User: The target is coenzyme PQQ synthesis protein D (PqqD) from Pseudonocardiaceae: MRVRDDMSAVHTEYGVVLLDETRGRYWKLSATAGIVLDALRDGGTEADAVAELTNRFAVDEQRAHRDVRALVTRFGELGVVQA

The starting design is a 93-residue minibinder: NKKEKEEEEDENYPLSLYGEMSKEEILEFLRKLLKHEKNKKIRKLISEAMKLLKEVMEAEDEGVNPEELKKLEKRFRKILRKLIKAIQKEQAQ

The two are predicted to dock like this:
């Protein structure tokens, strides 16, 4: 699973904007969702994203795993990631 | 769930996809970026993106033919792509 090449993320202090350059659609993400997206874009797995979250935030691994799975499912529904 | 951790103790954690942005929301986002951006080249790209987005919004309201609207939207996406790359390059340094 990986983030599509035509997806771009802009990280700012005001949030993260995800852009589908091909379809001209734009989404707002939390900063933490942006961290997950970047981990998957850099060739990482869901486990890598979970590790990034648990390393940066006071969240346990089981909670982070559930949250990442839910987000990835949502990304799949929106066409952000491909199998 | 760790019993030591409260579910909402860290506002930075919420792992959320908030939703699709309207053009008005994108314009407001660009305005906020411009307000705090000091890099002259990036400021110029933000201003160009905002101008084009306003033109797209105006064209939609006026009901211009689909081909003209599509051309404007493509120009907006091209400028936005340049802006994103410039921001990412600055953040990587």
């Amino acid at each position: 699973m990986r983030v599509r090449d035509d997806m771009s993320a802009v990280h700012t202090e005001y949030g993260v904007v995800l852009l589908d350059e091909t379809r001209g659609r734009y989404w707002k993400l939390s900063a933490t969702a942006g961290i997950v997206l970047d981990a998957l874009r850099d060739g990482g797995t869901e486990a890598d994203a979970v590790a990034e979250l648990t390393n940066r935030f006071a969240v346990d691994e089981q909670r982070a795993h559930r949250d990442v799975r839910a987000l990835v499912t949502r990304f799949g529904e929106l066409g952000v990631v491909q199998a | 769930n760790k019993k030591e951790k409260e579910e909402e103790e860290d506002e930075n954690y919420p792992l959320s996809l908030y939703g699709e942005m309207s053009k008005e929301e994108i314009l407001e986002f660009l305005r906020k970026l411009l307000k705090h951006e000091k890099n002259k080249k990036i400021r110029k790209l933000i201003s160009e993106a905002m101008k084009l987005l306003k033109e797209v919004m105006e064209a939609e309201d006026e009901g211009v033919n689909p081909e003209e609207l599509k051309k404007l939207e493509k120009r907006f996406r091209k400028i936005l792509r340049k802006l994103i790359k410039a921001i990412q390059k600055e953040q990587a340094q």

How does it sit?

Reply: A binder loop, residues 13 to 17, lies against the target's helices. A short strand follows, pairing backbones with target Lys28, while the binder's second and fourth helices cover the target's strands and nearby loops. All structures and binding effects here are computed predictions, not laboratory measurements.

User: Is the candidate Ser16Val+Arg77Val beneficial, detrimental or neutral?

Reply: Neutral, by prediction. In the loop, Val16 keeps serine's hydrogen bonds to target Ser30, which use the binder's backbone. On the fourth helix, Val77 gives up arginine's hydrogen bond to target Glu21 and contact with Gly24, at no evident net cost. The starting design remains the working design.

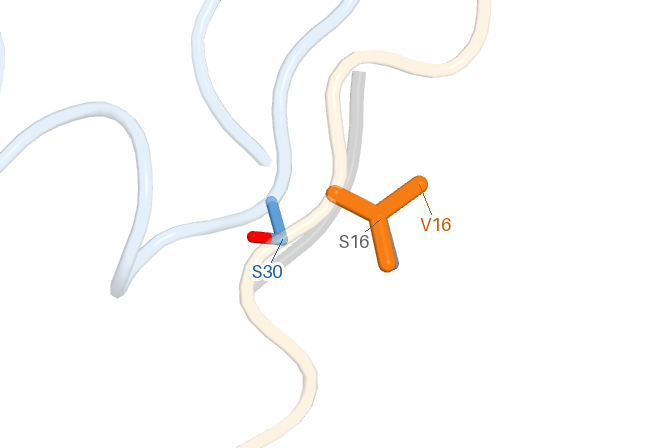
Ser16Val beside target Ser30, with the old side chain gray, the new one orange and target residues blue. These views use one predicted model apiece and draw its polar contacts as dashes; a bond that most other predictions lack is treated as absent in the text.

User: Does Ser16Val+Tyr18Met+Gln88Arg weaken or strengthen the association?

Reply: It is predicted to strengthen it, and becomes the working design. The loop shifts register: Val16 takes over binder Leu15's place against target Ala33, Asp67 and Leu71. Where the strand's Tyr18 lay along target residues 28 to 30, Met18 reaches Trp27, Leu29, Leu71, Phe75 and Leu78, a hydrophobic patch that plausibly suits its flexible, nonpolar chain. On the fourth helix, Arg88 keeps the hydrogen bond to target Ala9's backbone but nears the like-charged Arg41. No single mutation can be credited.

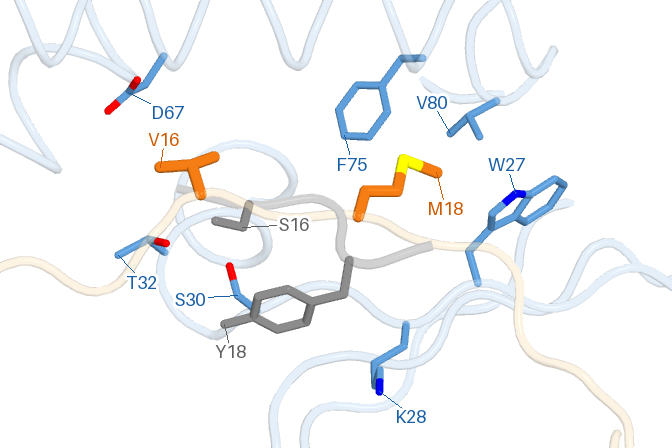
Tyr18Met and Ser16Val near target Trp27, Ser30, Asp67 and Phe75, with the old binder laid onto the new pose.

User: Is Arg81Lys bad news for binding?

Reply: No, the prediction is neutral, and it isn't kept. Either positive side chain reaches from the fourth helix to form a salt bridge with target Glu21.

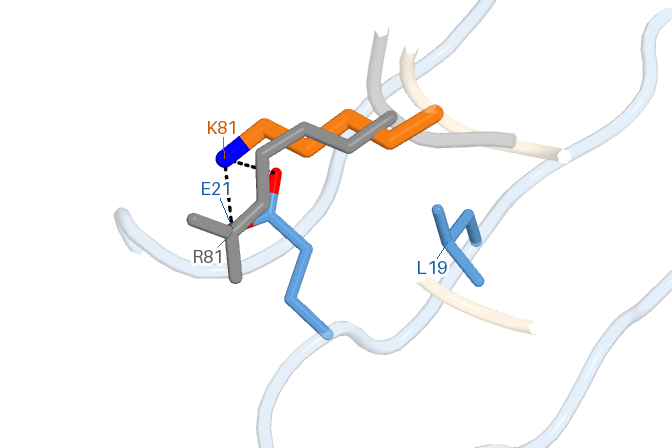
Arg81Lys near target Leu19 and Glu21.

User: What happens with Asp10Glu+Glu25Ala?

Reply: Predicted binding stays about level, so the working design stands. Asp10, on the first helix, only grazes target Ala58 and Arg63, and Glu25, on the second, grazes Lys28. Neither replacement makes lasting contact, so there seems little to lose.

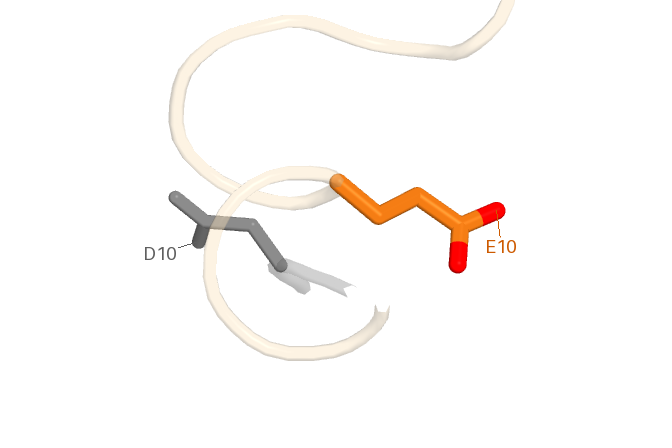
Asp10Glu, with the old binder laid onto the new pose and no target residue close enough to draw.

User: Is Leu15Val+Ile26Lys a neutral change?

Reply: No, it is predicted to be severely detrimental and is dropped. The binder no longer has a reliable placement, so new contacts can't be read. Leu15's backbone bonded to target Ser30 and Thr32, and Ile26, on the second helix, rested against target Tyr26. Branching next to the backbone might disturb the loop, or lysine might put charge in a nonpolar spot. Either or both could be responsible.

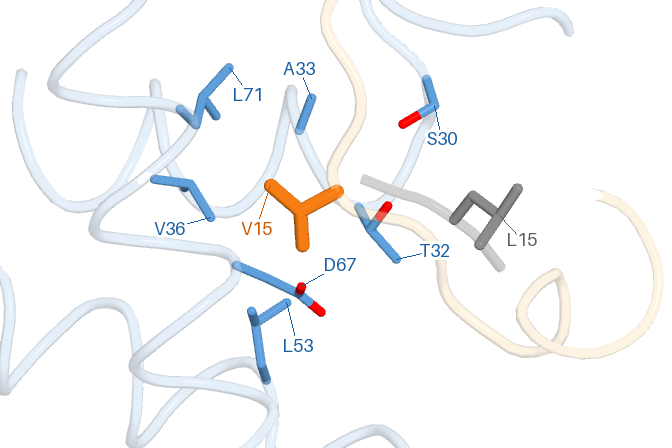
Leu15Val near target Ser30, Thr32 and Ala33, with the variant laid onto the earlier pose.

User: Should Gly19Tyr+Glu20Met count as a gain of binding?

Reply: No, predicted binding is about the same, and neither is kept. In the strand, Tyr19 retains the backbone pairing with target Lys28 and adds side-chain contact. Met20 lies against target Arg25 and Trp27 but lacks glutamate's salt bridge to Arg25. The effects may cancel, or both may be small.

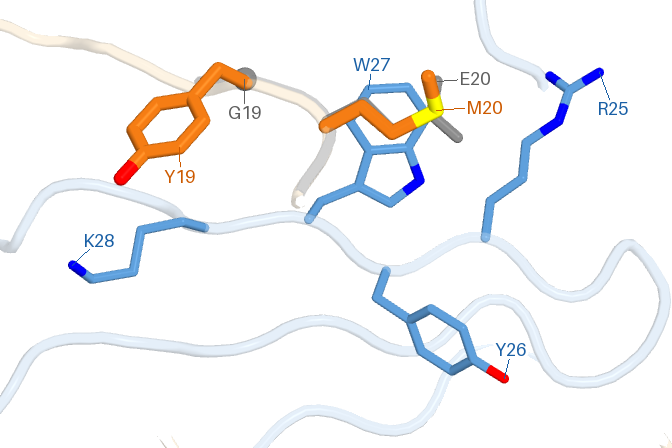
Gly19Tyr and Glu20Met along target Arg25, Trp27 and Lys28.

User: Which label fits Leu17Val: beneficial, detrimental or neutral?

Reply: Neutral in the prediction, so Leu17 stays. Since the register shift, this loop position holds target Ser30 through its backbone, which valine does too.

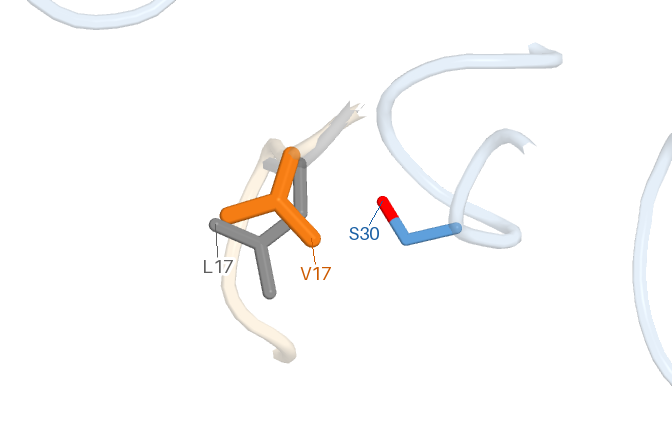
Leu17Val beside target Ser30.

User: Does Asn12Lys+Ile87Met weaken or strengthen binding?

Reply: It is expected to do neither, and is set aside. Position 12, on the first helix, only brushes target Phe57 and Ala58 either way. On the fourth helix, Met87 touches target Val10 more lightly than isoleucine does, and elsewhere binder His36 loses its hydrogen bond to target Tyr14, without evident net cost.

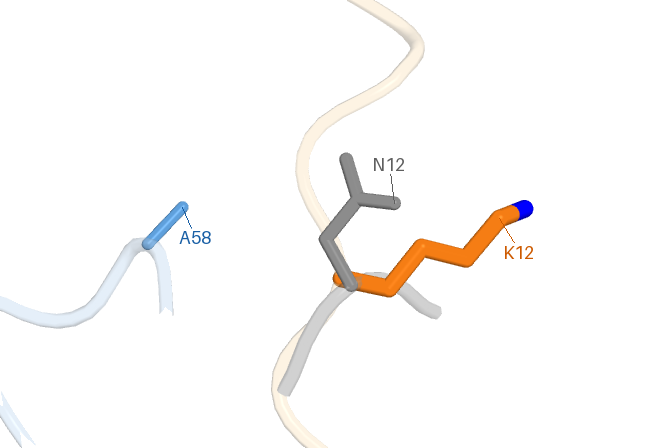
Asn12Lys near target Ala58.

User: Is Gly19His bad news?

Reply: No, good news: predicted binding rises, and this becomes the working design. His19 keeps the backbone pairing and lays its ring against target Lys28, while binder Met18 gains contact with target Arg74. A side chain may steady the strand better than flexible glycine. Tyr19 made similar contacts without a gain, though it came with Glu20Met, so touching Lys28 may not be the whole explanation.

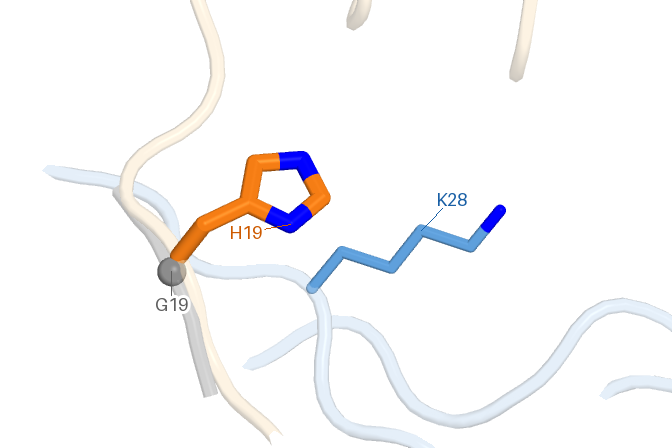
Gly19His beside target Lys28.

User: What happens when the binder carries Tyr13Gln+Met18Val?

Reply: Predicted binding deteriorates, so both are dropped. In the loop, Tyr13 covered target Thr32, Phe57, Val59 and Arg63 and hydrogen-bonded to Asp67. Gln13 makes just a backbone hydrogen bond to Arg63, and binder Pro14 loses its hold on target Thr32 and Phe57. The shorter Val18 no longer reaches target Leu71 or Phe75. Both sites seem underfilled, but their shares of the loss can't be separated.

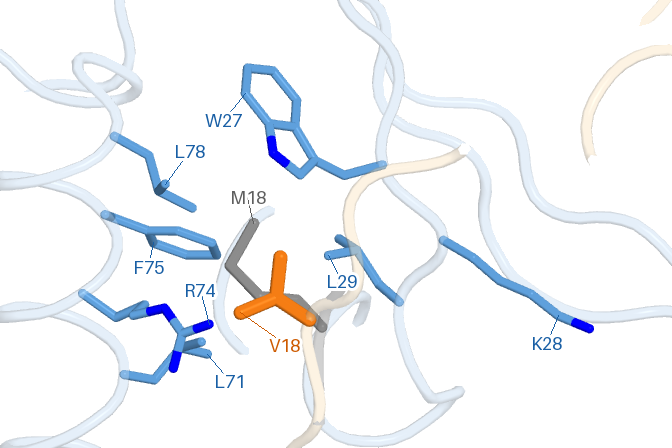
Met18Val near target Trp27, Leu29, Leu71, Phe75 and Leu78.

User: Is Glu20Phe+Arg81Lys neutral as far as binding goes?

Reply: Yes, by prediction, and the working design stands. Phe20 trades the salt bridge for nonpolar contact along target Arg25, still touching Trp27. Lys81 preserves the charge pairing with target Glu21.

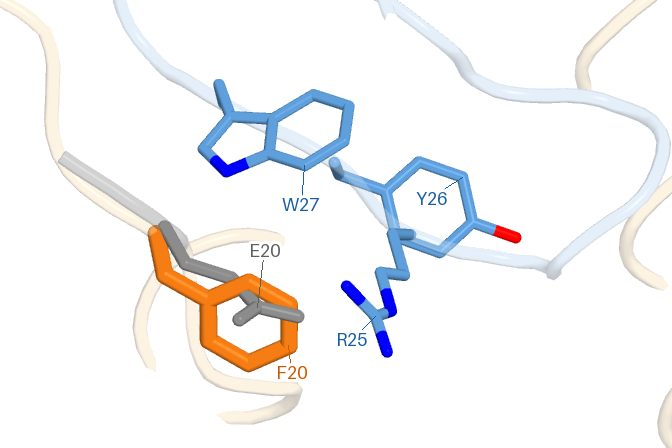
Glu20Phe near target Arg25, Tyr26 and Trp27.

User: Is Glu20Asp a gain-of-binding variant?

Reply: No, it is predicted to be neutral and isn't kept. The shorter acid still forms the salt bridge with target Arg25 and adds a hydrogen bond to Trp27. Position 20 appears to accept both acidic and nonpolar side chains.

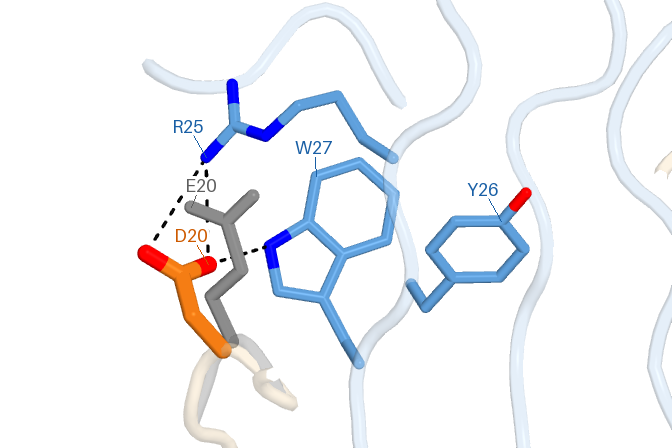
Glu20Asp near target Arg25, Tyr26 and Trp27.

User: Would you label Glu11Lys+Arg77Val beneficial, detrimental or neutral?

Reply: Beneficial, as modelled, and both enter the working design. Position 11, on the first helix, has no lasting target contact before or after. Where Arg77 touched target Gly24, Val77 settles against Leu19 and Glu21, and binder Leu33 gains contact with target Tyr14. A compact nonpolar group plausibly suits Leu19. However, Val77 brought no gain alongside Ser16Val earlier, so the surrounding design or Lys11 may matter.

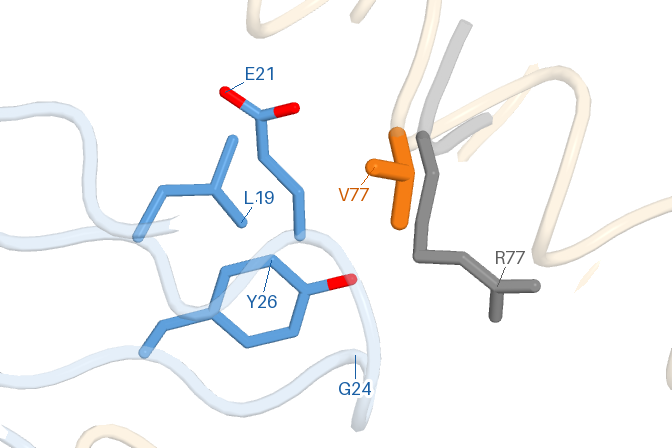
Arg77Val near target Leu19, Glu21, Gly24 and Tyr26.

User: Does Ile26Leu+Arg81Lys weaken or strengthen the association?

Reply: It is predicted to strengthen it greatly, and becomes the working design. Leu26 still rests on target Tyr26, and Lys81 still pairs with target Glu21. Binder Phe29 and Ile84 gain contacts with target Lys28 and Ala9 respectively, while binder His19, Met21 and Phe76 lose some packing. These changes don't explain so large a gain. Arg81Lys alone was neutral in an earlier design, which hints at Leu26 or the combination.

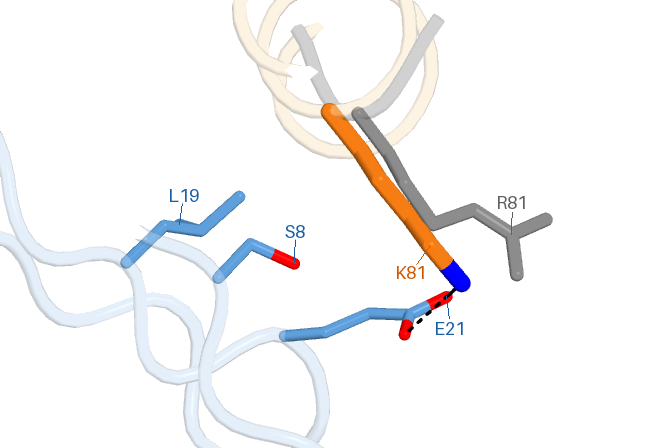
Arg81Lys near target Ser8, Leu19 and Glu21.

User: Is Arg88Gln bad news for binding?

Reply: No, the predicted news is neutral, and Arg88 stays. Both side chains hydrogen-bond to target Ala9's backbone and lie against Val10, so the positive charge seems unnecessary.

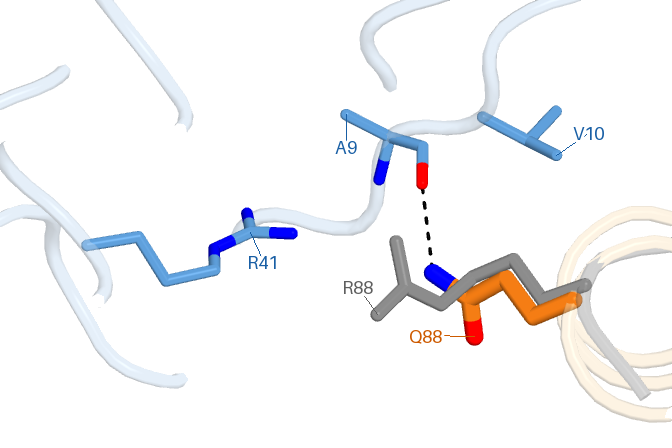
Arg88Gln near target Ala9, Val10 and Arg41.

User: What happens to binding with Lys32Tyr?

Reply: It is expected to deteriorate, so Lys32 stays. On the second helix, Tyr32 keeps the contact with target Tyr14 and adds a hydrogen bond to target Glu13. Some packing returns elsewhere, but binder Leu33 and His36 lose their hold on Tyr14, and binder Phe29 leaves target Lys28. The bulky ring may unsettle its neighbours.

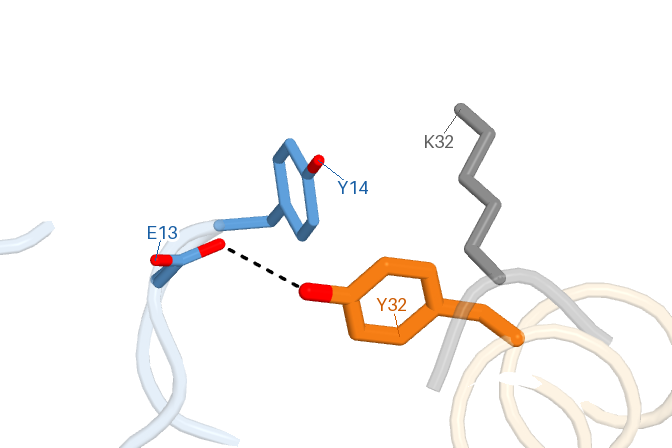
Lys32Tyr near target Glu13 and Tyr14.

User: Which design is best overall?

Reply: The one carrying Glu11Lys+Ser16Val+Tyr18Met+Gly19His+Ile26Leu+Arg77Val+Arg81Lys+Gln88Arg, with a confidently modelled interface and far better predicted binding than the start.

Its sequence is: NKKEKEEEEDKNYPLVLMHEMSKEELLEFLRKLLKHEKNKKIRKLISEAMKLLKEVMEAEDEGVNPEELKKLEKRFVKILKKLIKAIRKEQAQ

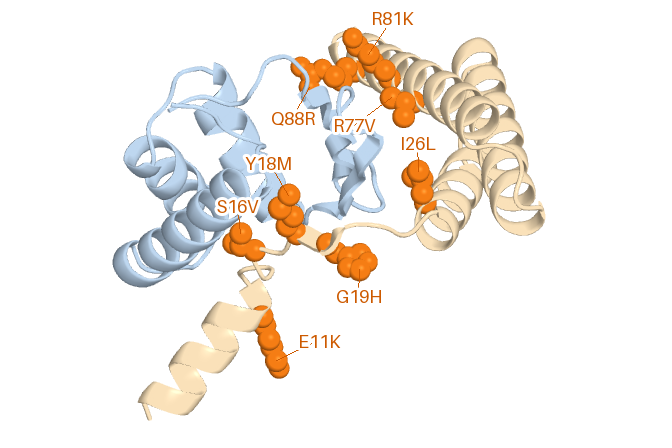
The final complex, with the target pale blue, the binder pale orange and side chains that differ from the start as orange spheres.

User: What does this target want from a binder?

Reply: The predictions favor filling the surface along its helices, with binder Tyr13 by target Phe57 and Asp67, Val16 by Ala33 and Leu71, and a long nonpolar Met18 reaching Phe75. Binder positions 15, 17, 19 and 21 supply backbone hydrogen bonds, with histidine preferred over glycine at 19.

On the binder's helices, they favor leucine at 26 against target Tyr26, valine at 77 near Leu19, a positive charge at 81 for Glu21, and Lys32, Leu33 and His36 around Tyr14, although several of these were only changed in combination. Binder positions 20 and 88 look tolerant. The predictions argue against shrinking 13 and 18 together, combining Val15 with Lys26, and placing tyrosine at 32.